The starting design is a helical minibinder of 63 residues, and it has no well-defined place on its target, ribosome-binding factor A from Rickettsiales. All structures and changes in binding described here come from computation, not experiment.

Target sequence: MTYQYKKPPTNRQLKVSELIKQEMAMIFAKGEIFLPELEKIPVTVTDVKISADLKISTIFINPLDDKIDKDLIKALNILAPEYRKKISNRINLKFSPQIRFQIDKFIDEKINIEKLFDKVNAN

Starting design: DIFDAAKDYAEQNDYREALRILRDELRELARRGERGSSLYHLLAAVFRYYRMEYRKYLAEMAQ

Backbone model:
């Protein structure tokens, strides 16, 4: 099955997504004070995709402990309005995008790819 | 699950119930010696957020 190629993002989408990626990475790396409980749960931002209308930004993350992926994603999406406020203040956009979080499926695919190298023609 | 249940209560402005179920789970984890677990920290972060939202909600209703 071939993945259908989406339209490439516009220059504005690329600029906004890169700004959001930089700010989110800084927030997670520095242990932002407004959510001190999360300082003990290391998370890496691996990618940011923004919708064509710039209204929805998806933050892809990789937690160090994959046993908590579901709980982490649910907690972060509950907390998304606080992250939206932080991003809005720093990027100076007229309207900040809604923030949502997802686990980076490419990390999971890397683990599966290593297993697939051992079983590549079985599937 | 507890995050979905708390979110459902908060979406209906029942912040007291959302906070109660989070507090009860935090207490249970503490009793089991799991205060250092990732789950405990996630629940604590969400609890603090909903407590802040509850205060905002009460202030809004007083106007």
């Amino acid at each position: 099955m071939t993945y259908q190629y989406k339209k490439p993002p516009t220059n504005r989408q690329l600029k906004v997504s890169e700004l959001i990626k930089q700010e989110m990475a800084m927030i997670f790396a520095k242990g932002e004070i407004f959510l001190p409980e999360l300082e003990k749960i290391p998370v890496t931002v691996t990618d940011v995709k923004i919708s064509a209308d710039l209204k929805i930004s998806t933050i892809f993350i990789n937690p160090l402990d994959d046993k908590i992926d579901k709980d982490l994603i649910k907690a972060l999406n509950i907390l998304a309005p606080e992250y939206r406020k932080k991003i809005s203040n720093r990027i100076n956009l007229k309207f900040s995008p809604q923030i949502r979080f997802q686990i980076d499926k490419f990390i999971d695919e890397k683990i599966n790819i290593e297993k697939l190298f051992d079983k590549v023609n079985a599937n | 699950d507890i995050f979905d249940a708390a979110k459902d209560y908060a979406e209906q402005n029942d912040y007291r119930e959302a906070l109660r179920i989070l507090r009860d789970e935090l207490r249970e984890l503490a009793r089991r010696g799991e205060r250092g677990s990732s789950l405990y920290h996630l629940l604590a972060a969400v609890f603090r957020y909903y407590r802040m939202e509850y205060r905002k909600y009460l202030a809004e209703m007083a106007q």

Each mutant is made from, and compared with, the best design so far, called the template. Replacements are always in the binder.

L42I+A44V is predicted to weaken binding. Both replacements put β-branched side chains into helix 3, and these generally suit a helix less well than leucine and alanine do. That may be the cost, but neither design docks reliably enough for contacts to explain it.

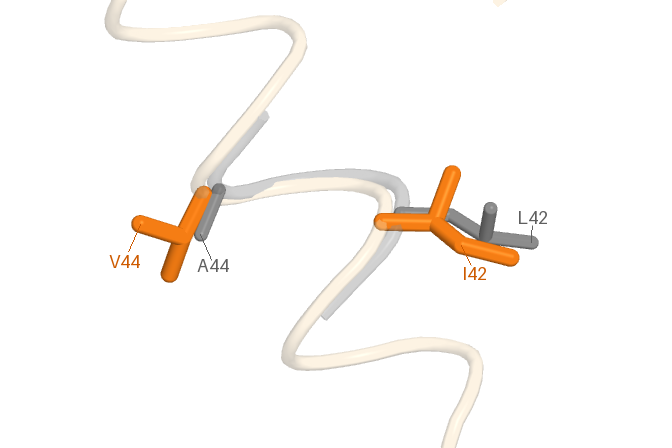
L42I+A44V, with the old binder laid onto the new pose; close-ups show old side chains in gray, new ones in orange and target residues in blue, though none is near enough to draw here. These views use one predicted model apiece and draw its polar contacts as dashes; the discussion ignores those that don't recur across predictions.

L42I+R48Q is also expected to weaken binding. It repeats the isoleucine and removes a positive charge from helix 3. The binder still has no settled position, so the loss cannot be traced to a contact.

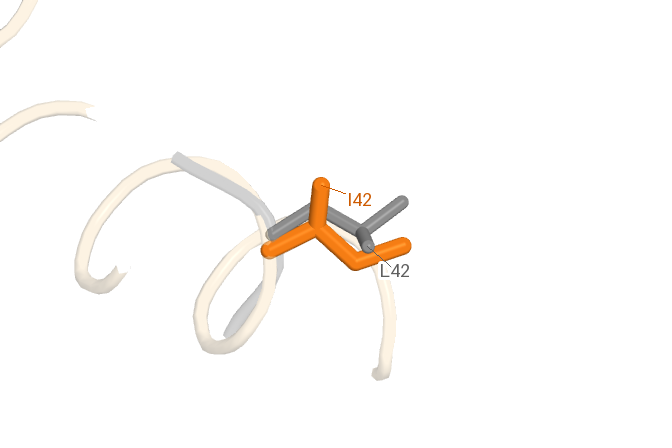
L42I, with the old binder laid onto the new pose and no target residue close enough to draw.

With V46I+Y49F, predicted binding weakens. Helix 3 gains a methylene group and loses a hydroxyl, becoming a little more hydrophobic, but its placement stays uncertain and offers no explanation.

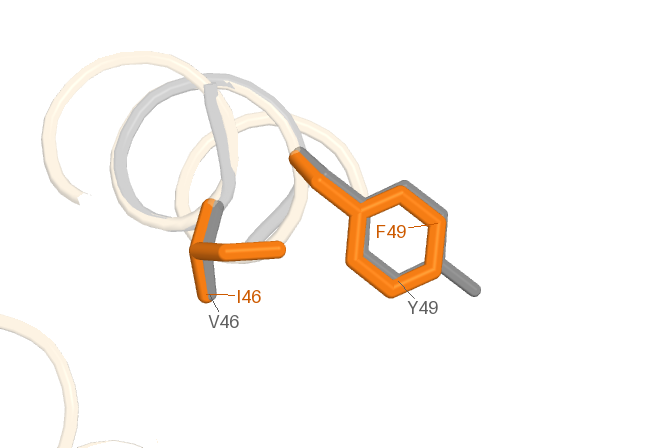
V46I+Y49F, with the old binder overlaid on the new pose and no target residue nearby.

D1S is predicted to weaken binding. Serine removes a negative charge at the binder's N-terminus. With no dependable pose before or after, the reason is unclear.

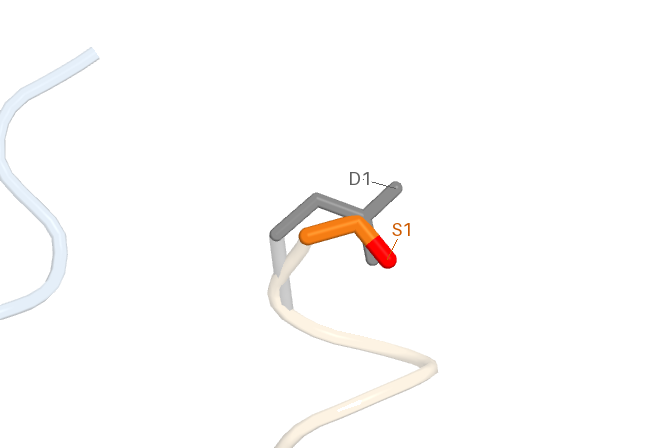
D1S, with the old binder superimposed on the new pose and no target residue within drawing range.

L39V+A44G weakens binding in the prediction, and the starting design remains the template. Valine and especially glycine are poorer helix formers than the residues they replace, so helix 3 may suffer. There is again no reliable interface to inspect.

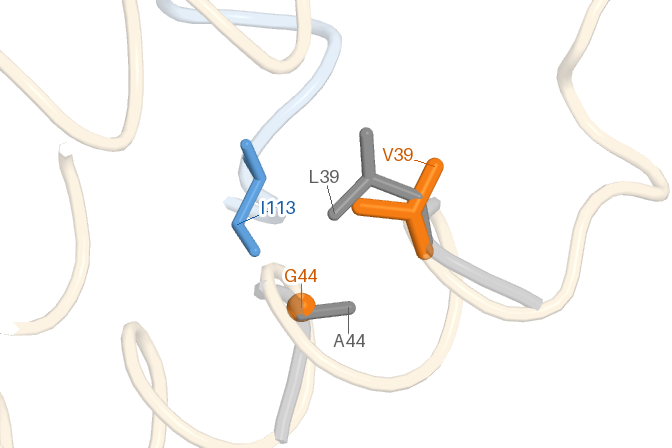
L39V+A44G and target I113, with the old binder laid onto the new pose.

K7F+I21V is predicted to strengthen binding greatly and becomes the template. The binder now takes a defined position, with helices 1 and 3 against a largely helical surface of the target. F7, in helix 1, rests on target I78, while V21, in helix 2, makes no lasting contact. An aromatic ring plausibly suits that hydrophobic spot better than a charged lysine, but the replacements arrive together and neither can take sole credit.

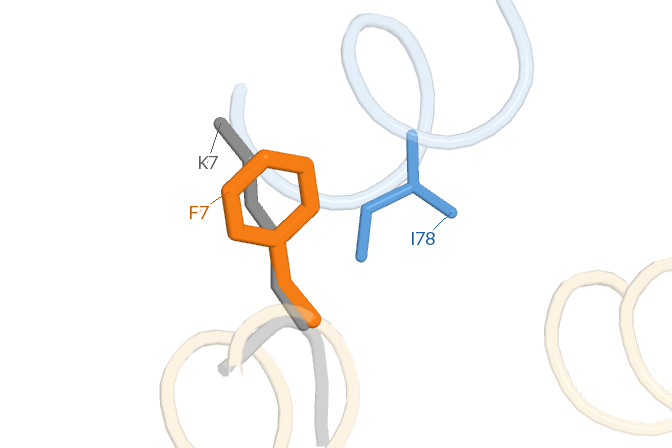
K7F with target I78.

Y50D+M52Y is predicted to weaken binding sharply. In the template's helix 3, Y50 lies against target I78 and M52 against target F34, whereas the mutant has no dependable pose. Trading a ring for a carboxylate beside I78 is a likely penalty, although the stiffer, bulkier tyrosine may also fit poorly at F34.

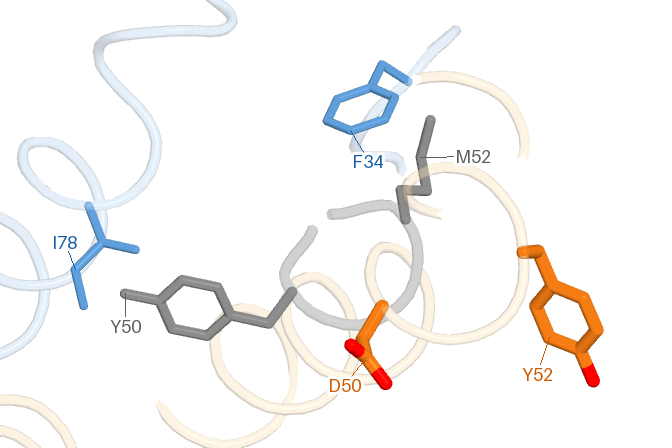
Y50D+M52Y with target F34 and I78, the mutant laid onto the earlier design's pose.

For F7E+S38R, the prediction is much weaker binding. Before the change, F7 covers target I78, and S38, in helix 3, sits against target I41 and I68. Afterward the docking is uncertain. Both replacements bring charge to hydrophobic residues, and arginine also needs much more room than serine, so either could be responsible.

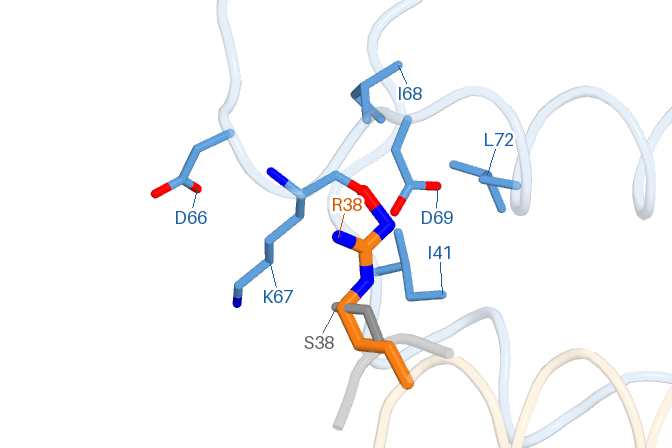
S38R with target I41, D66, K67, I68, D69 and L72.

E17M strengthens predicted binding by a large margin and is carried forward. Position 17 is in helix 2, and neither glutamate nor methionine keeps a contact with the target, so the interface does not explain the gain. An effect on the binder's own fold is possible, but that is conjecture.

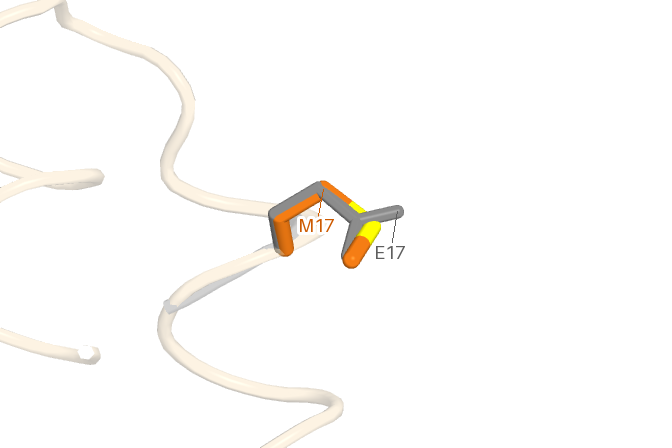
E17M, with no target residue close enough to draw.

D1S+E25A is predicted to strengthen binding, and both replacements join the template. D1 forms a salt bridge with target K74 but also lies near the negative charge of target D71. S1 still touches K74, giving up the bridge and shedding the repulsion. Position 25, in helix 2, has no steady contact in either form. Relief of the repulsion may help, but D1S alone is unfavorable in the undocked starting design, so either its effect depends on context or E25A supplies the gain.

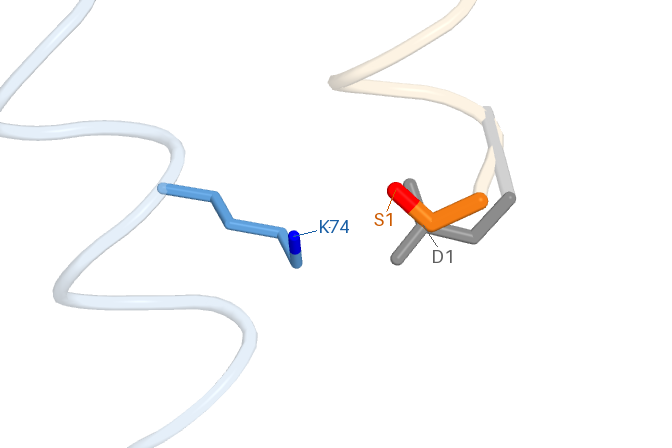
D1S with target K74.

D4L+L42N is expected to weaken binding severely. D4, in helix 1, has a salt bridge to target K74, and L42 nestles among target I41, D71, L72 and A75. The mutant docks differently, with neither new residue in steady contact. Leucine cannot keep the ion pair, and asparagine is a poor match for a mostly nonpolar pocket, so both may contribute.

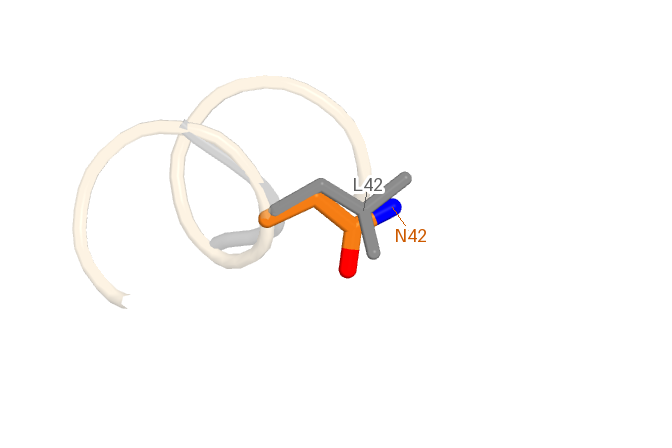
L42N, with the old binder laid onto the new pose and no target residue near enough to show.

Predicted binding also weakens greatly with L42E+M52I. The binder shifts to another pose, in which E42 does not fill the leucine's pocket and I52 loses the methionine's contact with target F34. The cost of burying a carboxylate between target I41 and L72 is a plausible cause, though the effect of M52I cannot be separated from it.

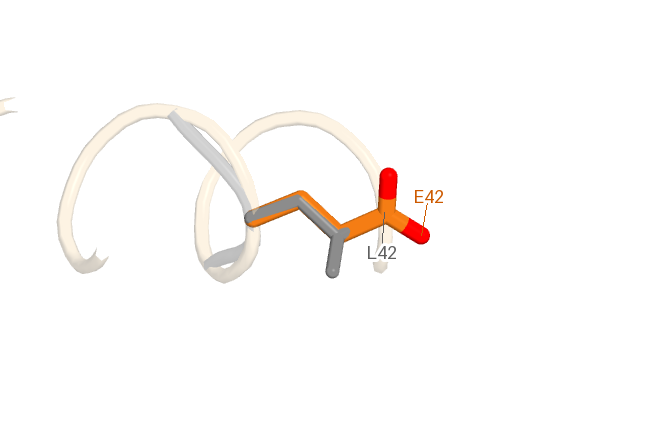
L42E, with the old binder overlaid on the new pose and no target residue in range.

D4Y+H41N is predicted to weaken binding substantially. In the template, D4 pairs with target K74, and H41, in helix 3, lies against target E37 and K40. The mutant cannot be placed with confidence. Tyrosine lacks the charge for the salt bridge, and the smaller asparagine may cover less of the surface that the histidine ring reaches.

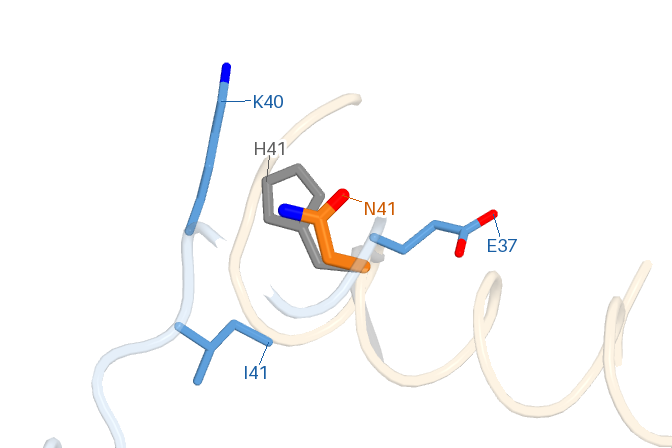
H41N with target E37, K40 and I41.

F7E on its own is predicted to weaken binding. E7 still touches target I78. Elsewhere, binder H41 gains a contact with target I41 and binder L42 with target I68, while S1 loses target K74. Glutamate's methylene groups can lean on an isoleucine, but probably make a poorer partner than a phenyl ring. The loss is milder than with F7E+S38R, which casts suspicion on the arginine, although the two mutants come from different templates.

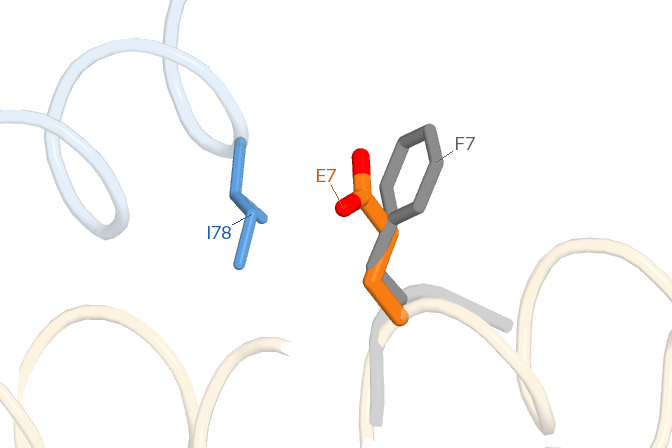
F7E with target I78.

F3Y+S38D brings a large drop in predicted binding. F3, in helix 1, fits among target D71, K74, A75 and I78, and S38 touches target I68. In the mutant the pose changes and neither position holds a contact. The site around F3 may have no room for a hydroxyl, and aspartate may be unwelcome beside I68 and the acidic residues near it. The pair does not distinguish these explanations.

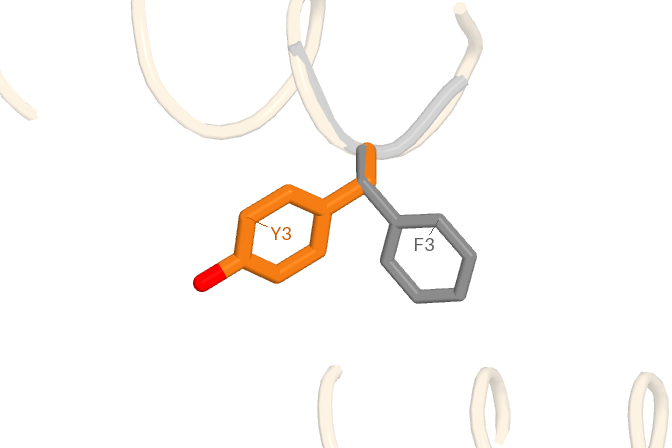
F3Y, with the old binder superimposed on the new pose and no target residue close enough to draw.

L39D+Y49W is predicted to weaken binding heavily. Along helix 3, L39 rests against target D71, and Y49 against target I78, L79 and E82. The mutant has no settled pose. If the binder stayed in place, D39 would face another carboxylate, and the larger tryptophan might crowd the tyrosine's site.

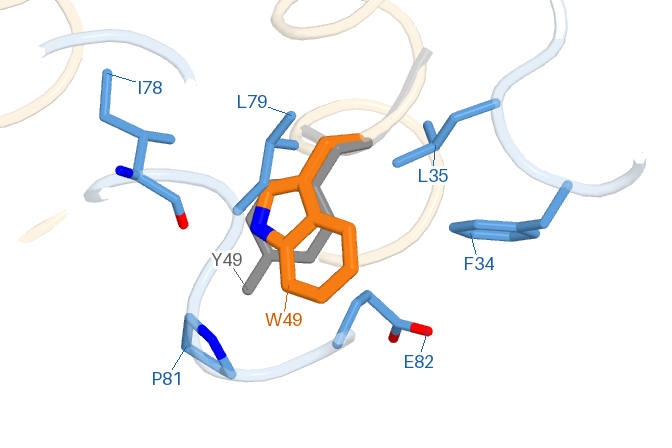
Y49W with target F34, L35, I78, L79, P81 and E82, the mutant laid onto the earlier design's pose.

D4E weakens predicted binding. Glutamate keeps the salt bridge to target K74 but loses the close packing that aspartate has with that lysine, while binder Y49 picks up a contact with target L35. Since the charge is unchanged, the result suggests that side-chain length matters here too.

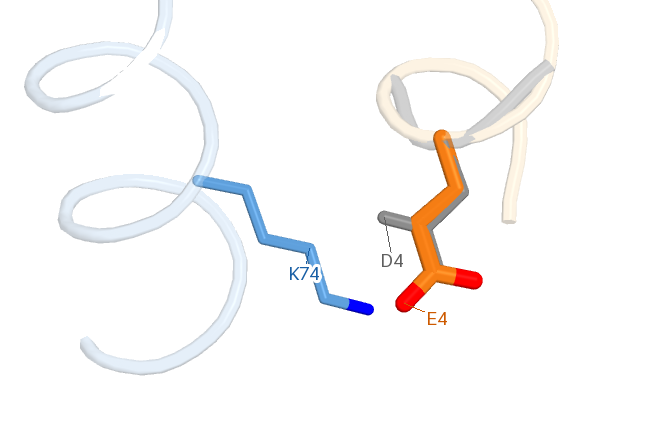
D4E with target K74.

A45N is expected to weaken binding greatly. A45, in helix 3, sits against target L38, whereas N45 meets target L35 instead. Nearby, binder A44 loses its packing with target E37 and binder R48 with target P36. Farther off, S1 exchanges packing for a hydrogen bond to target K74. The larger, polar side chain probably cannot fit where the methyl group does, and disturbs the adjoining stretch of interface.

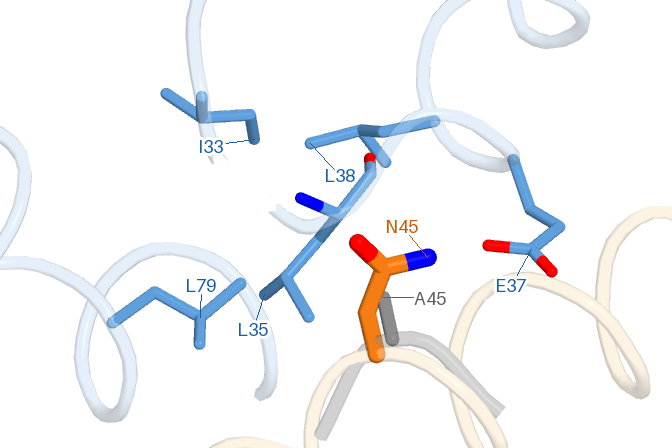
A45N with target I33, L35, E37, L38 and L79.

With D4F+H41Y, binding is predicted to be far weaker, and the template stays as it is. The mutant no longer docks reliably. Phenylalanine cannot replace the salt bridge from D4 to target K74, and tyrosine may be too large for the place H41 occupies beside target E37 and K40. Every mutant that removes the charge at position 4 fares much worse, though each carries a second replacement.

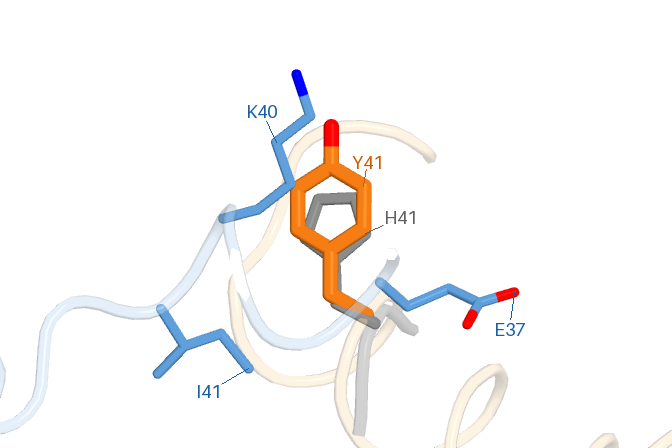
H41Y with target E37, K40 and I41.

The best design overall is the starting sequence with D1S+K7F+E17M+I21V+E25A. It is predicted to bind far more strongly than the start, through a confidently modelled interface.

Final design: SIFDAAFDYAEQNDYRMALRVLRDALRELARRGERGSSLYHLLAAVFRYYRMEYRKYLAEMAQ

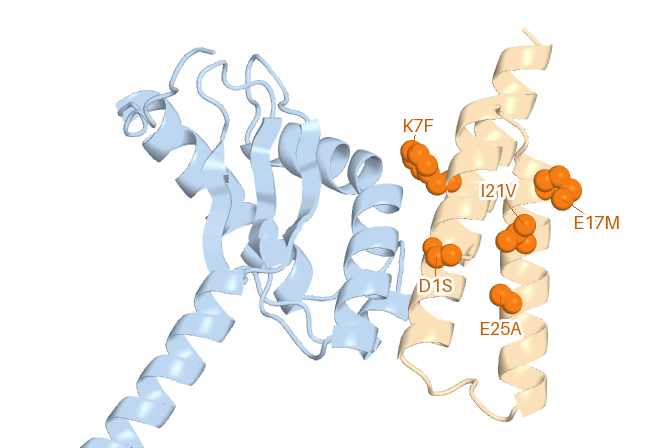
The whole final complex, with the target in pale blue, the binder in pale orange and the side chains that differ from the start as orange spheres.

Against this target, the predictions favor a binder that covers the hydrophobic surface running from target F34 and L38 across to L72, A75 and I78. Target I78 is surrounded by binder F3, F7, V46, Y49 and Y50, which argues for aromatic or aliphatic side chains at those positions. At position 7, a direct comparison favors phenylalanine over glutamate. Binder L42 supplies a nonpolar side chain for the pocket by target I41 and L72, and binder M52 another for target F34. Small residues are favored at binder position 45, where alanine meets target L38, and probably at 38, where serine meets target I68.

Around this core, the predictions favor complementary charges. Aspartate does better than glutamate at binder position 4, opposite target K74. Binder R48 pairs with target E37 and binder K56 with target E82, while binder H41 lies against target E37 and K40. Like charges remain close between binder E53 and target E82, and between binder K56 and target K85, and no mutant tests either. Binder M17 is worth keeping despite having no steady contact, whereas S1, V21 and A25 are supported only as members of pairs.

The predictions argue against enlarging alanine 45 to asparagine, lengthening aspartate 4 or putting an acid at position 7. With less certainty, because the evidence comes from paired replacements, they also argue against removing the charge at binder position 4, adding a hydroxyl at 3, exchanging the histidine at 41, placing a polar residue at 42, or introducing charge at 38, 39 or 50.